# A minibinder against Dnd system-associated protein 4

The binder covers a mostly helical surface of Dnd system-associated protein 4 from Acidimicrobiales, possibly one domain of a larger protein. Leucines, isoleucines, alanines and aromatic residues line this surface, with charged side chains and short loops around it.

Target sequence: MVSSSRDYNPFSNIDLHIPAAFLEDVRRYAASQSGEGEGSQGILPFRRYVDLWTLAIAIGAAENNFMTLSSSDQHRFIQGSVLQGDVSRIEFLQLIAIAHAEDPYVISDPRRVIEIADGYAAGGIQILLDWLISGTFTPIQSLTKNLLVYSDEKTRSQ

Starting binder, 71 residues: MRRRRRRRFERRKRGIQRRFREAIRDGADLDEFFEILEEFKELLRSGGVERAEDLEPFKILVAAALRLARR

Predicted complex (target, then binder):
């Protein structure tokens, strides 16, 4: 058996997107540079933009809120090369795409997988940003609390 | 002191991630996914969360559980 997980990235040449309207808010809650705010990790909830994008996808999928973006509304947010070797995240994106398309063969089309992911990110990003805002708690405390409350409500109502 | 608490949190988090992957591989039902989710929620309530990265297994578990519930 040969492992090639280090080389595995079907998305290396595909950009990841969010709606342009959210770029300023995203920069407020995620560090794009590792040299900034290292001692203040409790203040910035996301160490990388891709982490924010990924949670937004999960929220959008949980809400069944898929949003098609026009090319004029999209912003190139992250290069897909950042996914290099991130097998867990790649598998997550593929699972979301399979659930959306109801067709496991969708994963043979990596551009479609990312298009689906971007659509759910767009559908979830406003909710995610709302969860980060609180007058009382730090952003990471607010996010954690809102995620716990949300999860409890979803499992109870079903 | 704080490093010990952080290492314990991360080990518990990784154990939960492994359970999630095994549950998917073995075709676990929705009840098993919710059990893993409840364990992870208790870990989060313990107060060890320092960054959104710590929530990654929760994102995967929630998304997978909701997807299975829709089928």
């Amino acid at each position: 058996m040969v492992s090639s997980s280090r080389d595995y990235n079907p998305f290396s040449n595909i950009d990841l997107h969010i709606p342009a309207a959210f770029l300023e808010d995203v920069r407020r809650y995620a560090a794009s540079q590792s040299g900034e705010g290292e001692g203040s990790q409790g203040i910035l909830p996301f160490r990388r933009y891709v982490d924010l994008w990924t949670l937004a996808i999960a929220i959008g999928a949980a809400e069944n809120n898929f949003m098609t973006l026009s090319s004029s509304d999209q912003h190139r947010f992250i290069q897909g090369s950042v996914l290099q070797g991130d097998v867990s995240r790649i598998e997550f994106l593929q699972l979301i795409a399979i659930a959306h398309a109801e067709d496991p063969y969708v994963i043979s089309d990596p551009r479609r997988v990312i298009e689906i992911a971007d659509g759910y990110a767009a559908g979830g990003i406003q909710i995610l940003l709302d969860w980060l805002i609180s007058g009382t708690f730090t952003p990471i405390q607010s996010l954690t609390k809102n995620l716990l409350v949300y999860s409890d409500e979803k499992t109870r109502s079903q | 002191m704080r490093r010990r608490r952080r290492r314990r949190f991360e080990r518990r988090k990784r154990g939960i991630q492994r359970r999630f992957r095994e549950a998917i591989r073995d075709g676990a039902d929705l009840d098993e996914f919710f059990e893993i989710l409840e364990e992870f929620k208790e870990l989060l309530r313990s107060g060890g969360v320092e960054r959104a990265e710590d929530l990654e297994p929760f994102k995967i578990l929630v998304a997978a559980a909701l997807r299975l519930a829709r089928r």

All structures here are computed, as is every judgment that binding rises, falls or holds steady; nothing is measured. Each mutant is built on the incumbent, the best design so far, and compared with it.

## Helix 1 and the end of helix 3

Binder I24, in helix 1, only grazes target L95. The I24→V substitution is predicted to be neutral for affinity. The shorter valine has no steady target contact, suggesting that the original one contributes little. I24 stays.

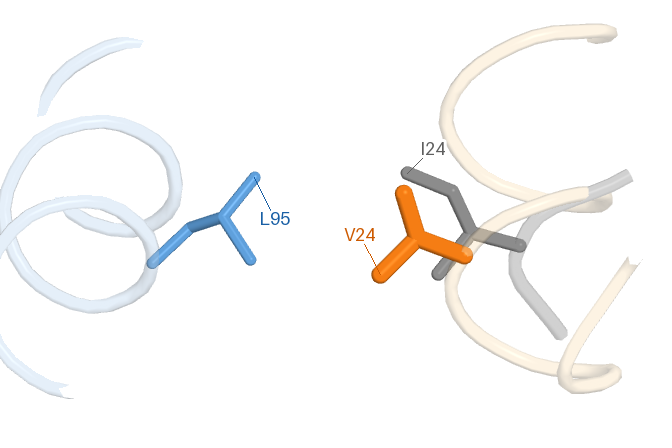
I24→V beside target L95, with the old side chain gray, the new one orange and target residues blue. Only one of the repeated predictions is pictured each time, with dashes for its possible hydrogen bonds; some don't hold up in repeat predictions, and the text doesn't count them.

R70→H replaces an arginine at the end of helix 3 that hydrogen-bonds to target N64. The computed verdict is neutral for binding. Histidine finds no lasting partner, while binder A52, L55 and L61 gain contacts with target P45, T144 and Y150, respectively. The hydrogen bond may be dispensable, or offset by these gains. R70 stays.

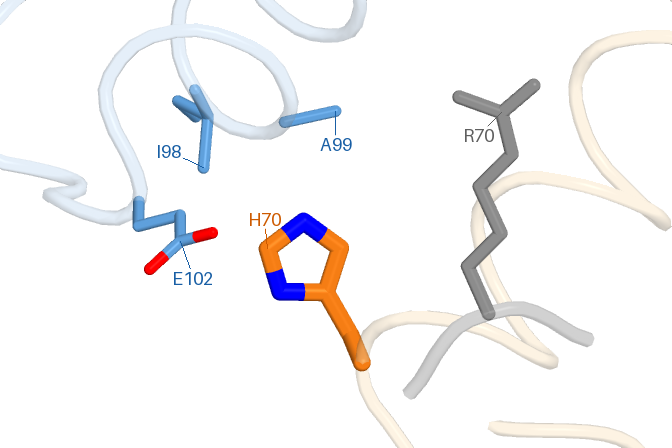
R70→H with target I98, A99 and E102, the old binder laid onto the new pose.

I24→L returns to the light contact with target L95. In summary, the prediction is a neutral change. Leucine brushes L95 much as isoleucine does, and binder K41 gains contact with target S151. This position seems indifferent among the aliphatic residues tried, and the incumbent stands.

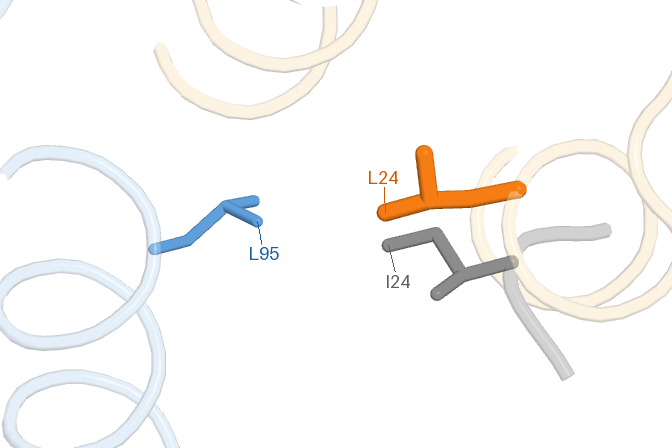
I24→L beside target L95.

R21→E reverses the charge of a helix 1 residue that hydrogen-bonds to target S88. The computed call is better, and this mutant becomes the incumbent. Glutamate also bonds to S88, whose hydroxyl can donate or accept, so the contacts do not explain the gain. Reducing the positive charge of an arginine-rich helix is one possible reason.

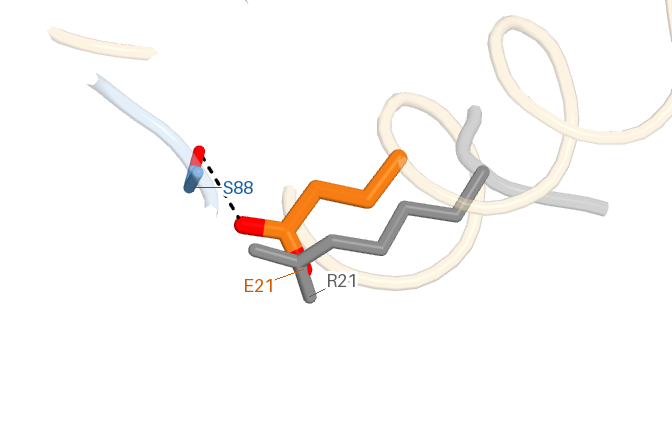
R21→E beside target S88.

## Helices 2 and 3 across the central face

Binder K41, in helix 2, lies against target L148 and forms a salt bridge with D152. Predicted affinity following K41→E turns out far lower. The mutant cannot be placed reliably on the target, so its contacts are unknown. Glutamate would presumably turn attraction to D152 into repulsion, where binder E38 already brings negative charge. K41 stays.

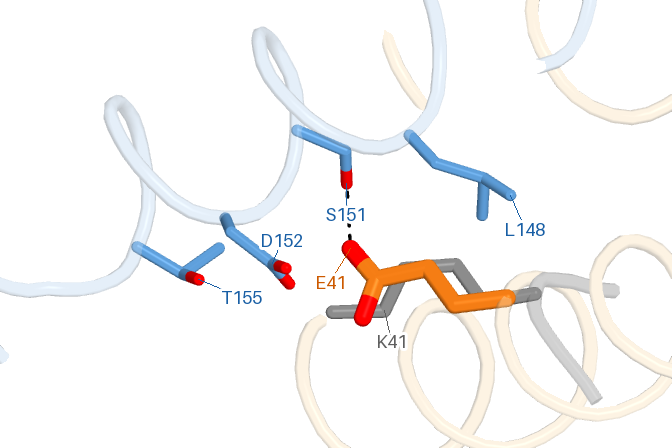
K41→E with target L148, S151, D152 and T155.

K59→M changes a helix 3 lysine that, in the incumbent, rests against target F92. The modelled effect on binding is strongly favorable, making this the new incumbent. The pose shifts, and methionine settles among target L55, A58, I59, L147 and Y150. Binder K41 and F58 gain contact with target S151, and binder E56 with target T54, while F58 leaves target L55. Methionine is flexible like lysine but uncharged, so it can probably enter this hydrophobic pocket without the cost of burying a charge.

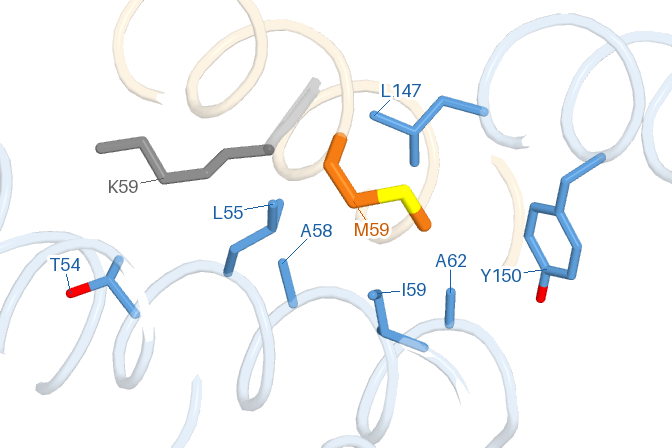
K59→M with target T54, L55, A58, I59, A62, L147 and Y150.

The next mutant combines F34→L and E56→I. Binder F34, in helix 2, touches target T155 and Q158. Binder E56, in helix 3, touches target T54 and forms a salt bridge with R89, but sits near the like-charged D51. The pair is predicted to enhance affinity, and both replacements carry forward.

L34 keeps the T155 contact, while I56 lies against target D51, T54 and L55. Binder A52 and A69 gain contacts with target P45 and Q158, whereas binder V49, L66 and R67 lose theirs with target I140, Y150 and the A61 backbone. Trading a salt bridge for nonpolar packing and less repulsion may pay off at position 56, but neither replacement is tested alone.

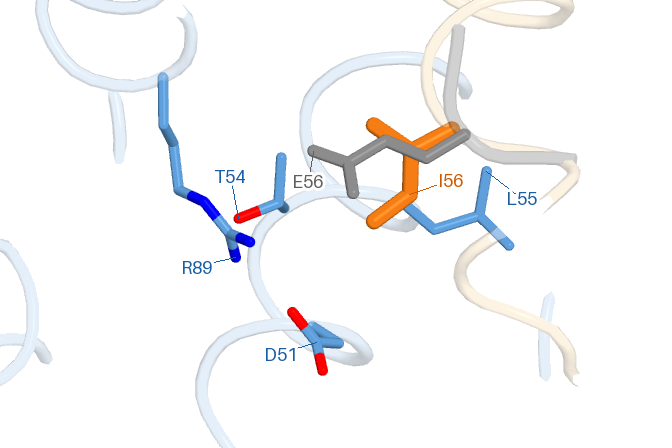
E56→I with target D51, T54, L55 and R89.

E42→K reverses a helix 2 charge that has no steady target contact. The predicted verdict is neutral. Lysine finds no partner either, so charge on this helix probably matters mainly where it faces the target. E42 stays.

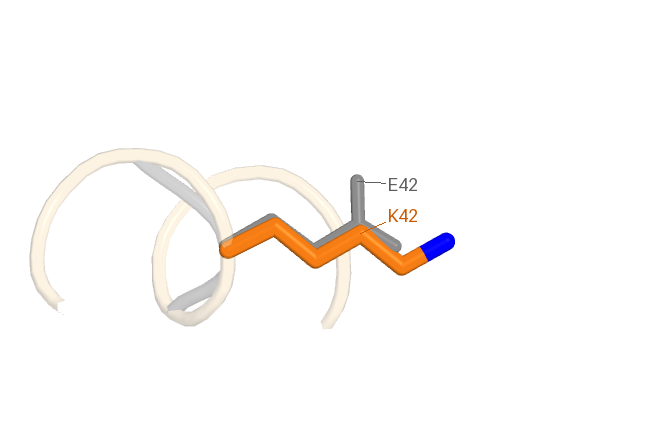
E42→K, with no target residue close enough to be drawn.

## The flanks of the interface

A52→G removes the methyl group at the start of binder helix 3, where alanine touches target P45 and F46 and makes a backbone-to-backbone hydrogen bond with P45. The computed summary is a neutral change. Glycine loses the packing but keeps the bond, which needs no side chain and may be what matters here. Binder V49 regains target I140, and binder A69 loses target Q158. A52 stays.

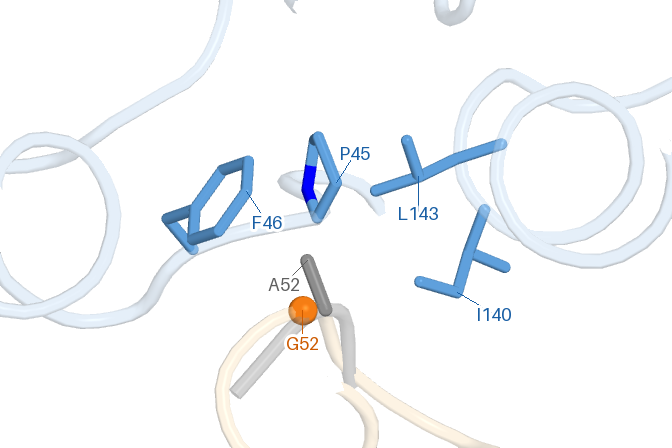
A52→G with target P45, F46, I140 and L143.

M1→S changes the binder's N-terminus, which has no steady target contact, and L66→E accompanies it in helix 3, where leucine touches target A62 and K154. The predicted call is no difference. S1 remains free, E66 keeps only the K154 contact, and binder L34 takes over target Q158 from A69. The nearby lysine may make an acid tolerable, although no salt bridge appears. Neither replacement is kept.

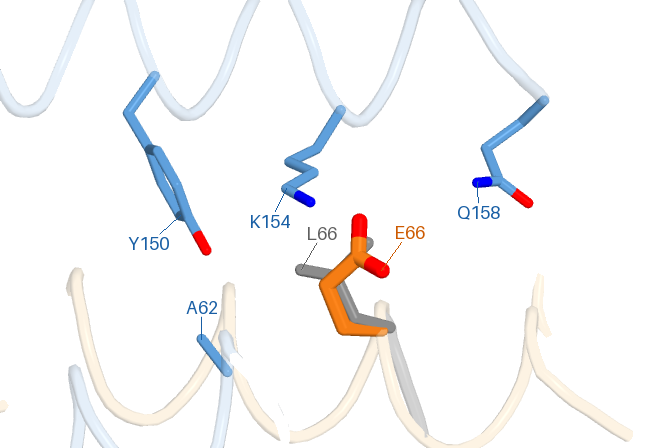
L66→E with target A62, Y150, K154 and Q158.

E53→A is paired with L66→Y. Binder E53, in helix 3, forms a salt bridge with target R47 and touches the like-charged D51, while L66 touches target A62 and K154. Predicted affinity turns out lower, and the incumbent stands.

A53 keeps only the D51 contact. Y66 leaves target A62, touches K154 and Q158, and hydrogen-bonds to T155. Binder R67 gains hydrogen bonds to target N64 and the A61 backbone, while binder R70 loses its packing against N64. Reduced contact at 53 or a bulky ring at 66 could be responsible, but the two cannot be separated.

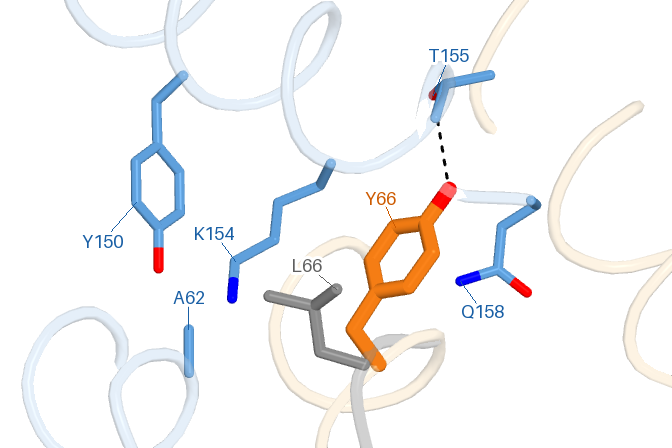
L66→Y with target A62, Y150, K154, T155 and Q158.

R51→S comes with A69→K. Binder R51, in the loop before helix 3, lies against the like-charged target R47, and A69, late in that helix, touches target Q158. The modelled effect on binding is neutral. S51 skims target P45, R47 and I140, and K69 hydrogen-bonds to the backbone of target K154 and R156. Binder L66 regains target Y150, but the K41 hydrogen bond to target T155 and the E53 salt bridge to target R47 disappear. Gains and losses may cancel, and neither replacement is kept.

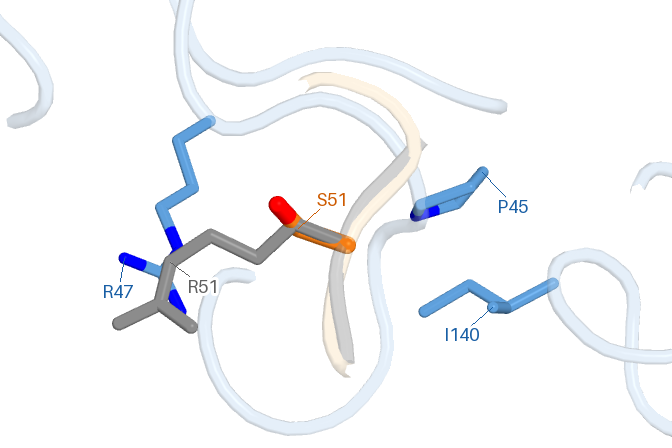
R51→S, from the mutant with A69→K, near target P45, R47 and I140.

R45→K is combined with R51→S. Binder R45, in helix 2, rests on target L148 and forms a salt bridge with D152, and R51 adjoins target R47. The pair is predicted to leave affinity unchanged, so the incumbent stands. K45 loses the bridge and only grazes L148, S51 touches R47, and binder A52 loses its packing against target P45. Binder K41 still pairs with D152, which may make the R45 bridge expendable.

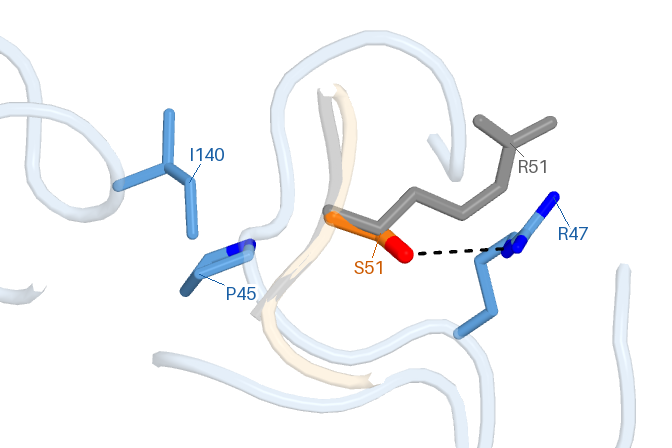
R51→S, from the mutant with R45→K, near target P45, R47 and I140.

L37→V shortens a helix 2 residue in faint contact with target S151 and T155. The computed verdict is neutral. Valine just reaches T155, and binder V62 loses contact with target Y150. Position 37 appears peripheral, and leucine stays.

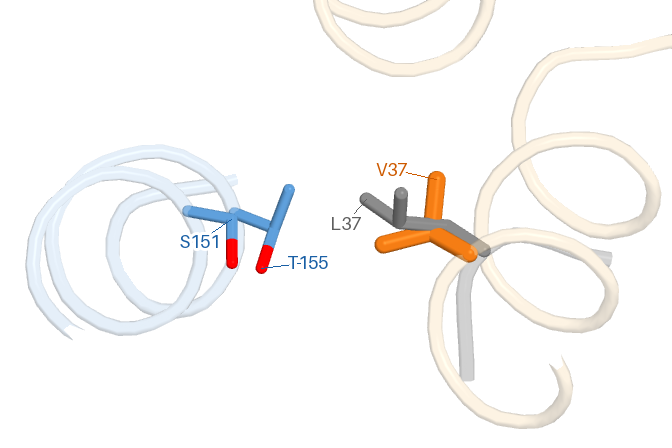
L37→V with target S151 and T155.

E53→Q and L55→V both alter helix 3. Binder E53 bridges to target R47 and touches D51, while binder L55 lies against target L143, T144 and L147. The predicted summary is a neutral change, and neither is kept. Q53 touches R47 and D51 with neither salt bridge nor repulsion, and V55 loses T144 but holds both leucines. The main hydrophobic contact apparently survives, and the missing bridge seems insufficient by itself to explain the earlier setback involving E53→A.

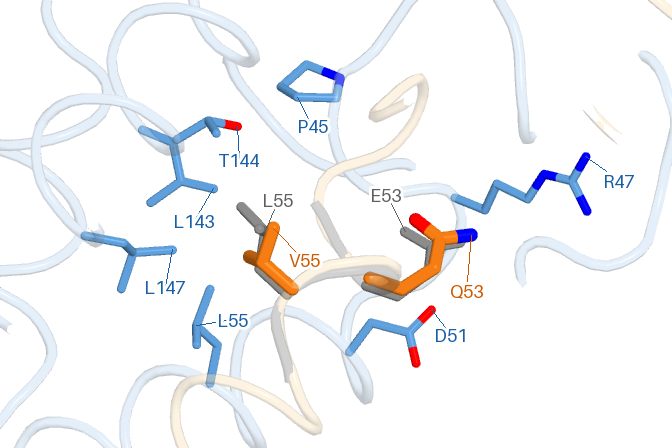
L55→V and E53→Q with target P45, R47, D51, L55, L143, T144 and L147.

R51→S alone removes the binder arginine beside target R47. The computed call is no difference. Serine lightly contacts target P45, R47 and I140, and binder A52 loses its packing against P45. Any relief from repulsion is probably small or offset by lost contact. R51 stays.

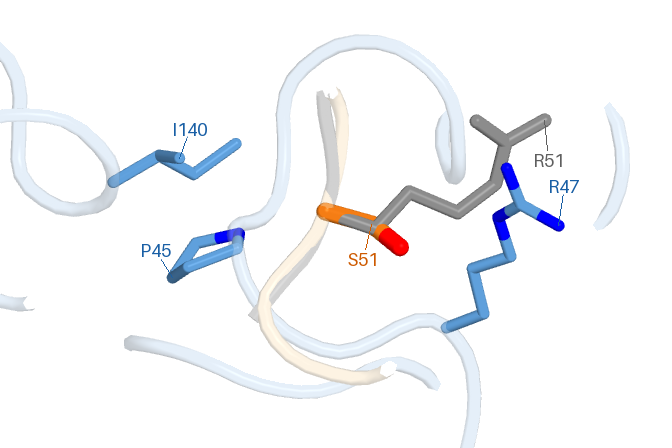
R51→S on its own, near target P45, R47 and I140.

## The assembled interface

The best design carries R21→E, F34→L, E56→I and K59→M. Its predicted binding is far better than that of the start, and its interface is modelled with confidence.

Best design: MRRRRRRRFERRKRGIQRRFEEAIRDGADLDEFLEILEEFKELLRSGGVERAEDLIPFMILVAAALRLARR

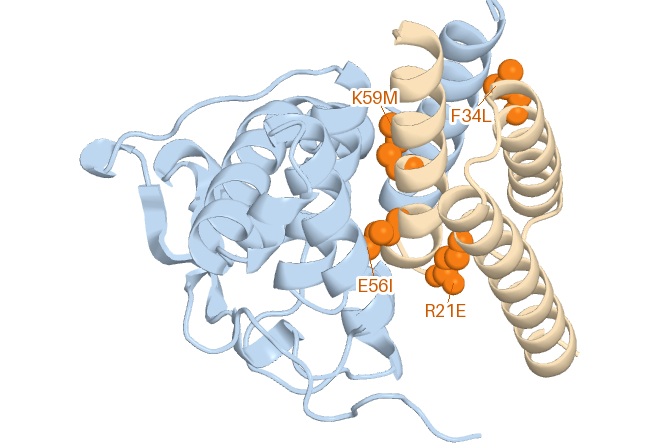
The whole complex, with the target pale blue, the binder pale orange and side chains that differ from the start as orange spheres.

## What the target wants

The predictions favor a flexible hydrophobic side chain at binder position 59, filling the pocket formed by target L55, A58, I59, L147 and Y150. They also favor lysine at 41, lying across target L148 and pairing with D152. Avoid lysine at 59 and an acid at 41.

Around these anchors, the models favor leucine at 34 together with isoleucine at 56, and glutamate over arginine at 21. Leucine or valine at 55 covers target L143 and L147, and the backbone at 52 bonds to target P45. Binder L44 and F58 add nonpolar packing but are untested.

Positions 24, 37, 42, 51 and 70 tolerate the replacements tried. Avoid combining alanine at 53 with tyrosine at 66, where added hydrogen bonds still come with weaker predicted binding.